Mutating a minibinder against a Trypanosoma repeat protein

The target, the pentacotripeptide-repeat region of a PRORP domain-containing protein from Trypanosoma: MHPRASGQGVFPRYGGGWMHQFGHVYALQQELLNPQASNWFRAVELWHTARHEGVALNSAHYTSILRQCVQPKAWEASLRVLRQMQREGIRPDVVGVGCVLATCADADRISEVEEVFDEFSGKMALDSVCYLALIKAKMAGGRWKEAIAVGKRQEADGLHFLLIYVHAPP

The starting binder, 68 residues long: DLIERAPRLLPKADDRNFERLFKLLIRYADAMESGAEDDEVVYIDEDGVPVTKKELEELFEEFIEYLE

Computed backbone of the complex, before any changes:
């Protein structure tokens, strides 16, 4: 027997922070939190399913979805997830913002990288991942002098350039 | 000119080479803006070794050729 509440959905009827009793809800939340999950399309499917069924997602769920969306094909989905996260009153952390920025930069979405960077630069201390995404976007747009200015700003803020290890160094 | 060749390579570089090439680009752009002489030290590297403008140009050109 499933509990129902007039217009409030399943979860508002349970006080006291109890775990959800529905097996598919628990499995969905566990799959979203799987640290080895890397399929952005599956993550977006789970996100849509959770929203359709009224499953509450927290900051950890949203950050995991954004992490799984770090692929060029997922840039539009990544932005939609970020904006929905904000609409639900869940503040993105610098990790989540960095994932969105990296995704958009890899997809050559220059305007989107600039807009998101500017929006969050006034709200939080952005990290080296965020700065790298903006530098890449400026370089892809042929604005290398602007990219240099961003890099100098990053150094002035005391942030090291991100070292991404590759197996074939010079 | 090195300052124009590096921006063409940066979009093609993997992340590690991107960072290394971009650091060289910043140092070289600063040296050009300051009007440094070939034998003038323009920065100190991570090992504490002073680098002249000429040495920077040689390193920068060698790395660009490596990536090409």
């Amino acid at each position: 027997m499933h509990p129902r509440a007039s217009g409030q959905g399943v979860f508002p009827r349970y006080g006291g922070g109890w775990m959800h009793q529905f097996g598919h809800v628990y499995a969905l939340q566990q799959e979203l939190l799987n640290p080895q999950a890397s399929n952005w399309f599956r993550a977006v499917e789970l996100w849509h399913t959770a929203r359709h069924e009224g499953v509450a997602l927290n900051s950890a769920h949203y950050t995991s979805i954004l992490r799984q969306c770090v692929q060029p094909k997922a840039w539009e989905a990544s932005l939609r997830v970020l904006r929905q996260m904000q609409r639900e009153g869940i503040r993105p952390d610098v990790v989540g913002v960095g994932c969105v920025l990296a995704t958009c930069a890899d997809a050559d979405r220059i305007s989107e990288v600039e807009e998101v960077f500017d929006e969050f630069s006034g709200k939080m201390a952005l990290d080296s991942v965020c700065y790298l995404a903006l530098i890449k976007a400026k370089m892809a747009g042929g604005r290398w002098k602007e990219a240099i200015a961003v890099g100098k700003r990053q150094e002035a803020d005391g942030l090291h350039f991100l070292l991404i290890y590759v197996h074939a160094p010079p | 000119d090195l300052i124009e060749r590096a921006p063409r390579l940066l979009p093609k570089a993997d992340d590690r080479n991107f960072e290394r090439l971009f650091k060289l680009l910043i140092r070289y752009a600063d040296a050009m803006e300051s009007g440094a002489e070939d034998d003038e030290v323009v920065y100190i590297d991570e090992d504490g070794v002073p680098v002249t403008k000429k040495e920077l140009e040689e390193l920068f050109e060698e790395f660009i050729e490596y990536l090409e």

The site ran across the target's helices from L132 to E155 and on toward its C terminus. The binder's first helix covered target M139 and W144. Its second helix laid F18, F22, L25 and I26 on a largely nonpolar surface, flanked by salt bridges to target K136, K152 and E155. All structures and effects on binding described here were computed, and none was measured.

Introducing F22R, L25F and R27V was predicted to lower binding. Binder F22 had lain among target I135, A147, I148, G151 and F161, L25 against I148, and R27 opposite E155. The mutant could not be placed reliably. Burying arginine in a nonpolar pocket may have been costly, but the other mutations could have contributed.

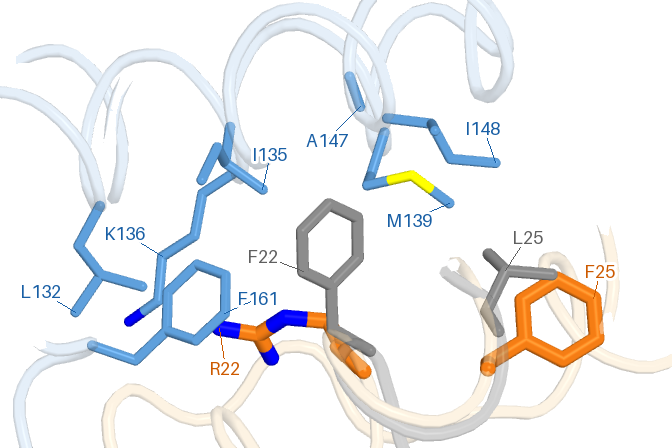
F22R and L25F laid onto the earlier pose near target I135, I148 and F161, with old side chains gray, new ones orange and target residues blue. Dashes in these pictures mark polar contacts in a single prediction; only those that persist from model to model count as bonds in the text.

With D15R and K23I on the binder, predicted affinity roughly matched the starting design, which was retained. Position 15 traded its salt bridge with target K136 for contact with L132, while position 23 stayed on F161. That bridge seemed dispensable, unless the isoleucine compensated.

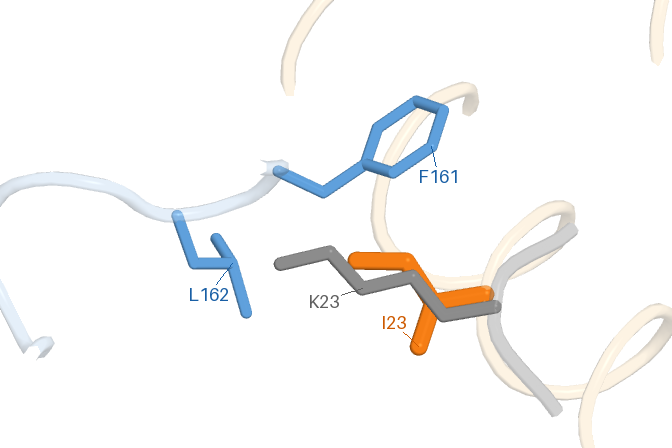
K23I beside target F161 and L162.

Once L25A was in the sequence, predicted affinity was lower. The leucine had touched target I148, and with alanine no dependable pose emerged. A methyl group was probably too small to seal this part of the nonpolar interface.

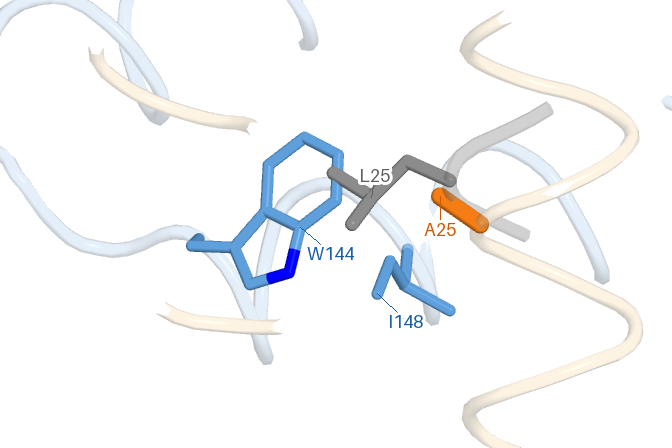
L25A beside target W144 and I148.

I26M was judged a far better binder in the model and became the best design so far. Isoleucine had touched target I148, G151 and K152; methionine kept the last two and reached F161. Binder F22 also gained M139, and K23 gained I164. A flexible, unbranched chain may fit better over G151, where the absent side chain leaves room.

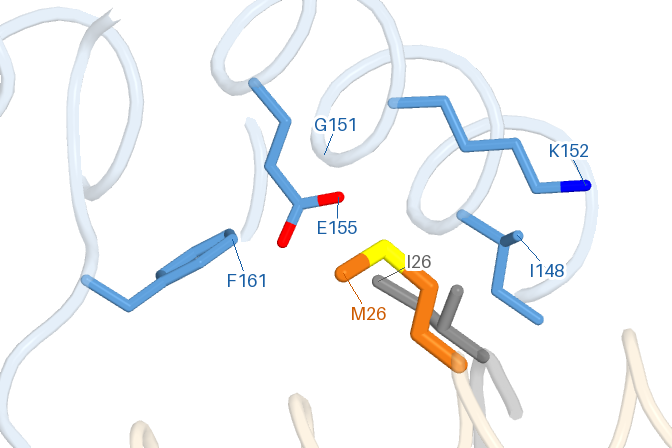
I26M among target I148, G151, K152 and F161.

Next came K23T with S34N, which enhanced predicted binding and were carried forward. Threonine kept target F161 but gave up I164, and position 34 had no lasting contact before or after. Binder Y43 picked up L163 and E46 moved from L163 to I164, while E19 lost L162 and F22 lost M139. These exchanges did not clearly explain the gain.

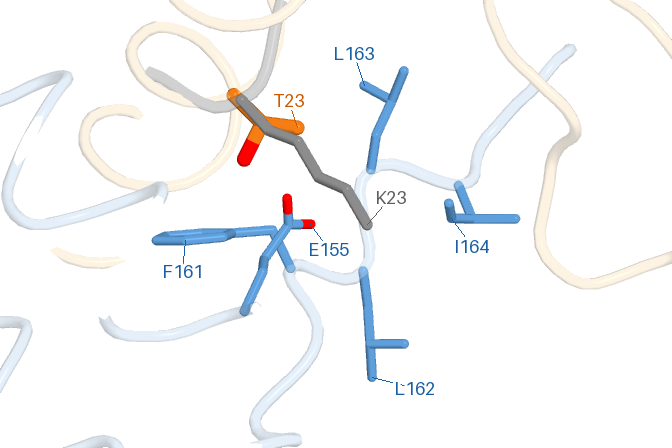
K23T near target F161, L163 and I164.

Introducing M26I, N34S and A36G was expected to lower binding sharply. The restored isoleucine still touched target G151 and F161 and added I148, while positions 34 and 36 stayed clear of the target. Contacts alone gave little explanation, although the result agreed with the earlier preference for methionine.

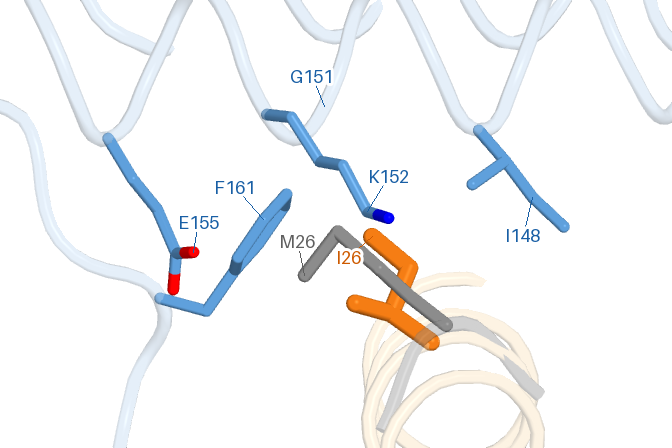
M26I among target I148, G151 and F161.

The mutant carrying R20N, F22Y and L25E fell far below the best design so far in predicted affinity, with no trustworthy pose. Binder R20 had rested on target Y165, F22 in its pocket and L25 on I148. A carboxylate beside I148 was a plausible liability, but the three effects could not be separated.

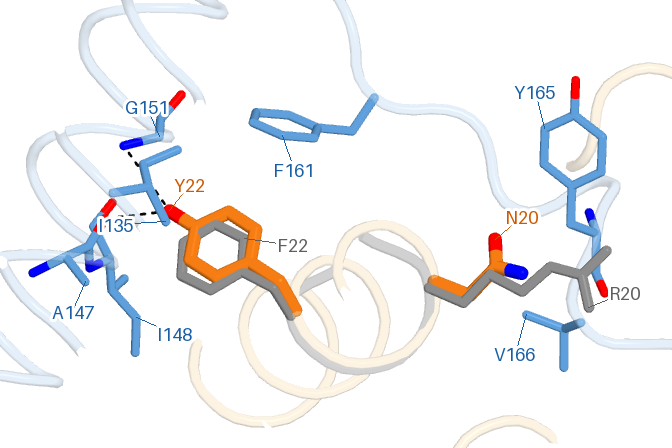
F22Y and R20N with target I135, I148, F161 and Y165.

Once D15K and F18R were in place, computed affinity was much lower and the binder's position was uncertain. D15 had paired with target K136, and F18 had covered L132, I135, K136 and M139. Since an earlier mutant tolerated a positive charge at 15, replacing the ring at 18 with one was the likelier cause.

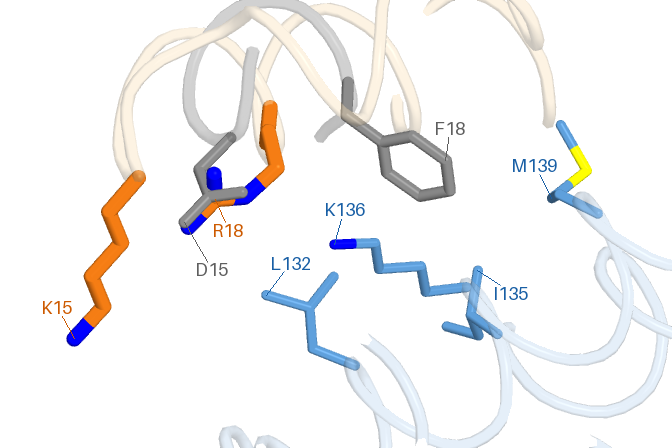
F18R and D15K near target L132, I135, K136 and M139.

D15Y, E33Y and F63I together probably made a far worse binder, by the model's estimate, and gave no convincing complex. They removed the salt bridges from D15 to target K136 and from E33 to K152. F63 had no steady target contact, though it may have supported the binder's own fold.

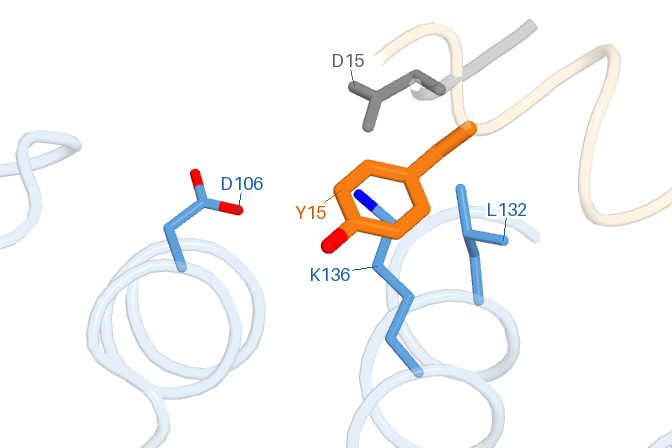
D15Y laid onto the earlier pose near target D106, L132 and K136.

F18M was examined alone, and it greatly diminished predicted binding. Methionine kept target L132 and K136 but lost I135 and M139, and binder L25 slipped from I148 to M139. Being nonpolar was evidently not enough; the patch seemed to need phenylalanine's broad, flat ring.

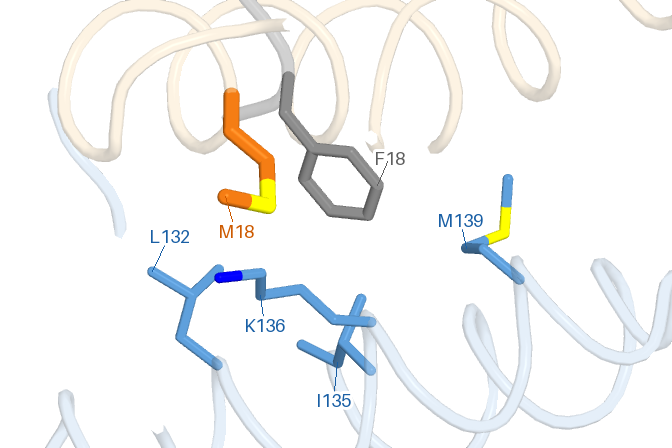
F18M against target L132, I135, K136 and M139.

Introducing F18K, R27M and Y43L was predicted to weaken binding severely, and the model could not settle on a pose. Lysine put a positive charge beside target K136, methionine gave up the bridge to E155, and leucine replaced the ring on L163. The loss fitted the other results at 18 without isolating that position.

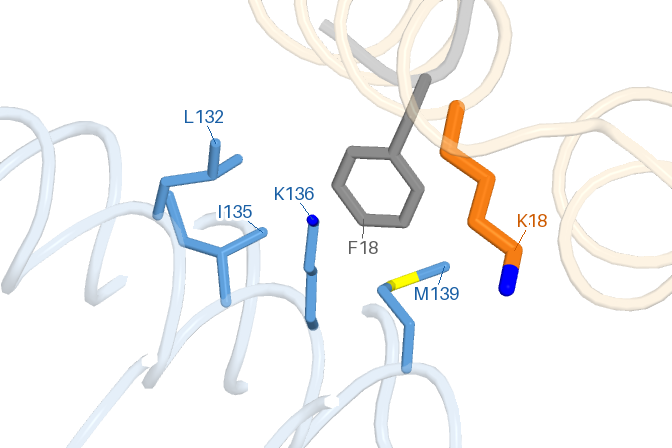
F18K near target L132, I135, K136 and M139.

With F22L on the binder, modelled affinity decreased steeply. Leucine still reached target I135 and F161 but not A147, I148 or G151, and binder F18 lost M139. The smaller side chain apparently left the pocket underfilled.

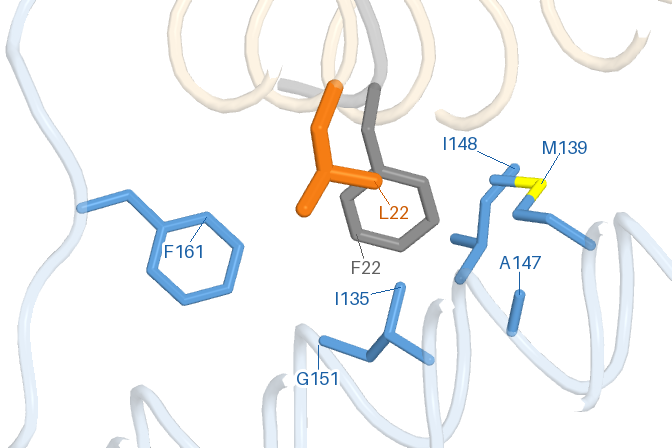
F22L among target I135, A147, I148, G151 and F161.

Once P7V, E19Y and A29V were in the sequence, predicted affinity was higher, and all three were kept. Valine at 7 held proline's contacts with target M139 and W144. E19 had only grazed F161 and L162, whereas tyrosine lay against F161 and Y165 and hydrogen-bonded to the L162 backbone. Position 29 went from brushing I148 to brushing W144. Tyrosine made the most visible difference, but the credit belonged to the set.

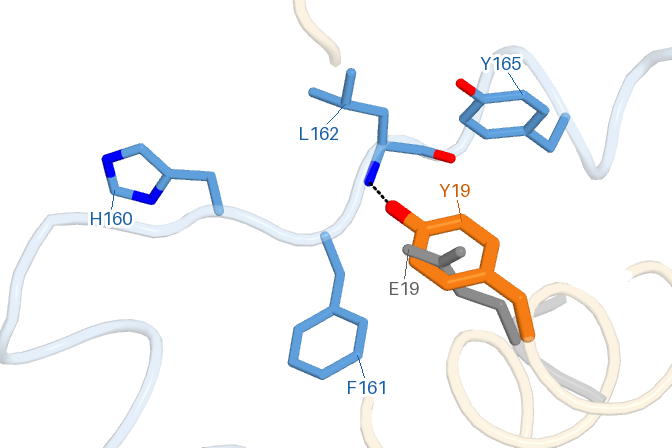
E19Y beside target F161, L162 and Y165.

M26E, D30S and Y66L were rated a far worse combination for predicted binding. Glutamate kept target I148 but lost G151 and F161, and sat near the like-charged E155. Serine gave up the bridge to K152, and leucine lost P170. The pose shifted, and binder F22 and T23 both left F161. Repulsion at 26 may have contributed.

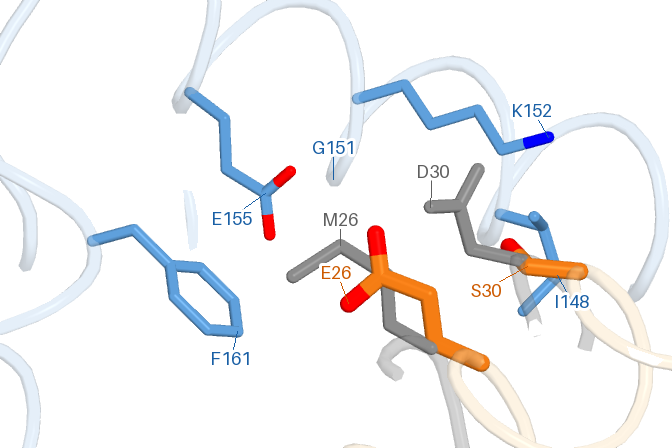
M26E and D30S near target I148, K152, E155 and F161.

Y19Q came next, and predicted binding was essentially unaffected, so tyrosine stayed. Glutamine touched target L132 instead of F161 and Y165, and the hydrogen bond to L162 disappeared. This cautioned against attributing the earlier gain to the tyrosine's contacts.

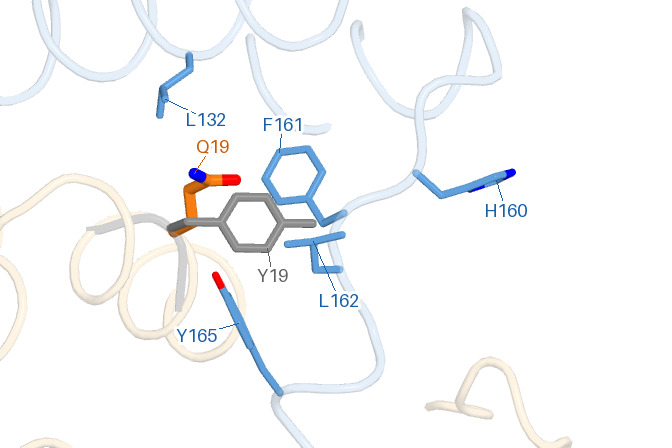
Y19Q near target L132, F161, L162 and Y165.

Introducing K54A was predicted to leave binding intact, and it was not adopted. Neither side chain at this position in the binder's third helix engaged the target, which probably explained the indifference.

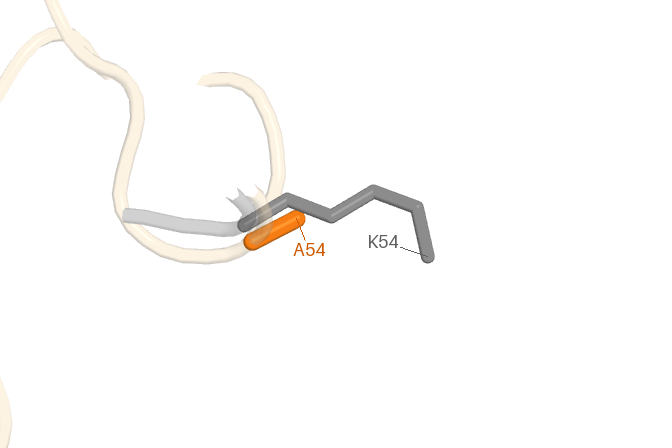
K54A, with no target residue close enough to be drawn.

The mutant with D15H, F22Y and E46F about matched the best design so far in computed affinity and did not replace it. Histidine hydrogen-bonded to target K136, replacing the salt bridge and removing a like-charge approach to D106. Y22 kept the pocket contacts and added hydrogen bonds to the A147 and G151 backbone. Position 46 moved from I164 to L162 and paired backbones with L163, while binder D30 lost K152 and Y66 lost P170. The pocket could apparently accept tyrosine, so the earlier F22Y mutant may have suffered from its other mutations.

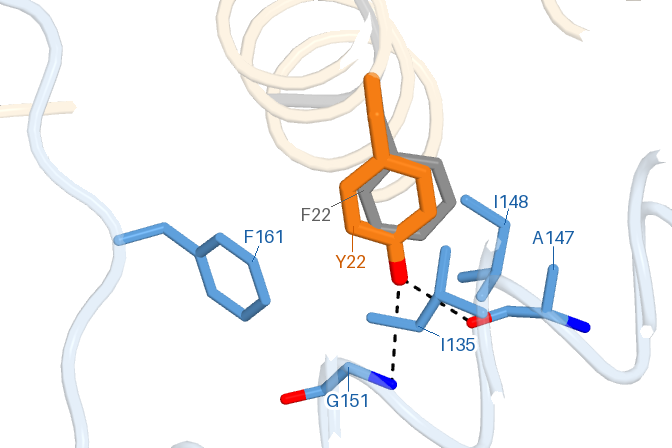
F22Y among target I135, A147, I148, G151 and F161.

Once F18W and D45L were present, predicted affinity was lower. Tryptophan kept target L132, I135 and K136 but lost M139, while leucine made a new contact with L163. The larger ring may have fitted less well, though it was not tested alone.

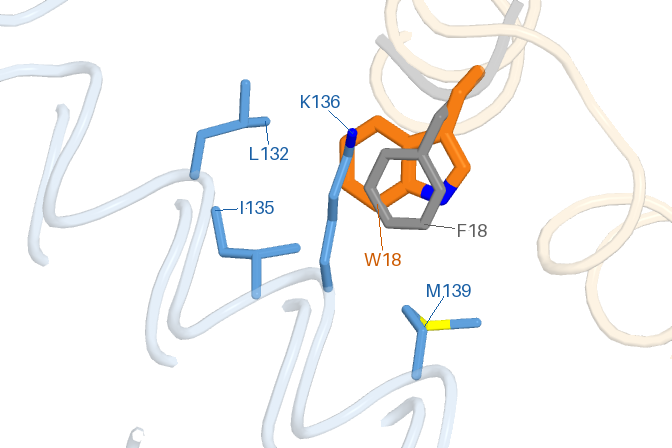
F18W against target L132, I135, K136 and M139.

D30E was probably a neutral change according to the model, and was not kept. The longer side chain lost the salt bridge to target K152, and binder Y66 lost P170, suggesting that neither contact was essential.

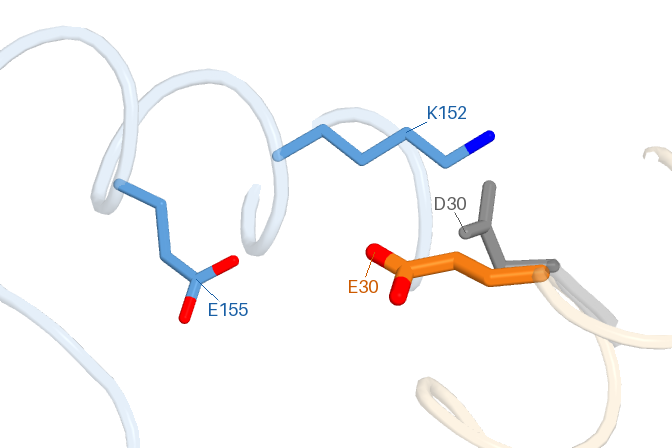
D30E near target K152 and E155.

The overall best design carried P7V, E19Y, K23T, I26M, A29V and S34N. It had a confidently modelled interface and was predicted to bind far better than the start.

Its sequence: DLIERAVRLLPKADDRNFYRLFTLLMRYVDAMENGAEDDEVVYIDEDGVPVTKKELEELFEEFIEYLE

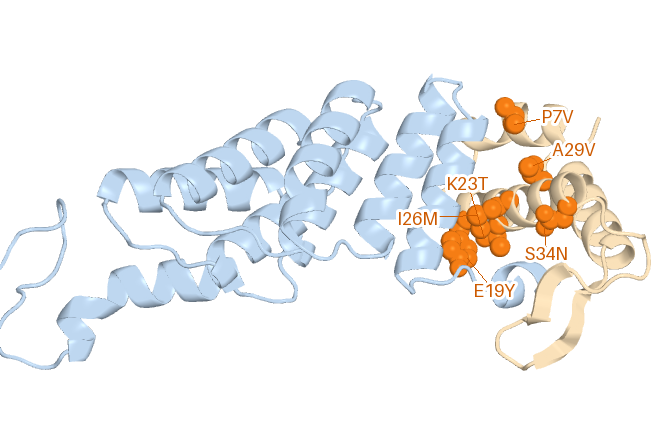
The final complex, with target pale blue, binder pale orange and side chains that differ from the start as orange spheres.

The predictions favored a binder whose second helix closely fitted the target's nonpolar surface. Position 18 did best with phenylalanine spanning L132, I135, K136 and M139. Position 22 needed an aromatic ring between I135, A147, I148 and F161, with tyrosine tolerated in one combination. Position 25 favored leucine against I148, and position 26 methionine reaching over G151 to F161, the only single mutation with a predicted gain.

The edges were more forgiving. Binder positions 15, 19, 23 and 30 accepted other side chains, and the salt bridges from D15 and D30 could each be lost at little predicted cost. The predictions argued against shrinking the side chains at 18, 22 and 25, and against isoleucine at 26. Every mutant with a charge at one of those four positions also fared worse in the model, although each carried other mutations too.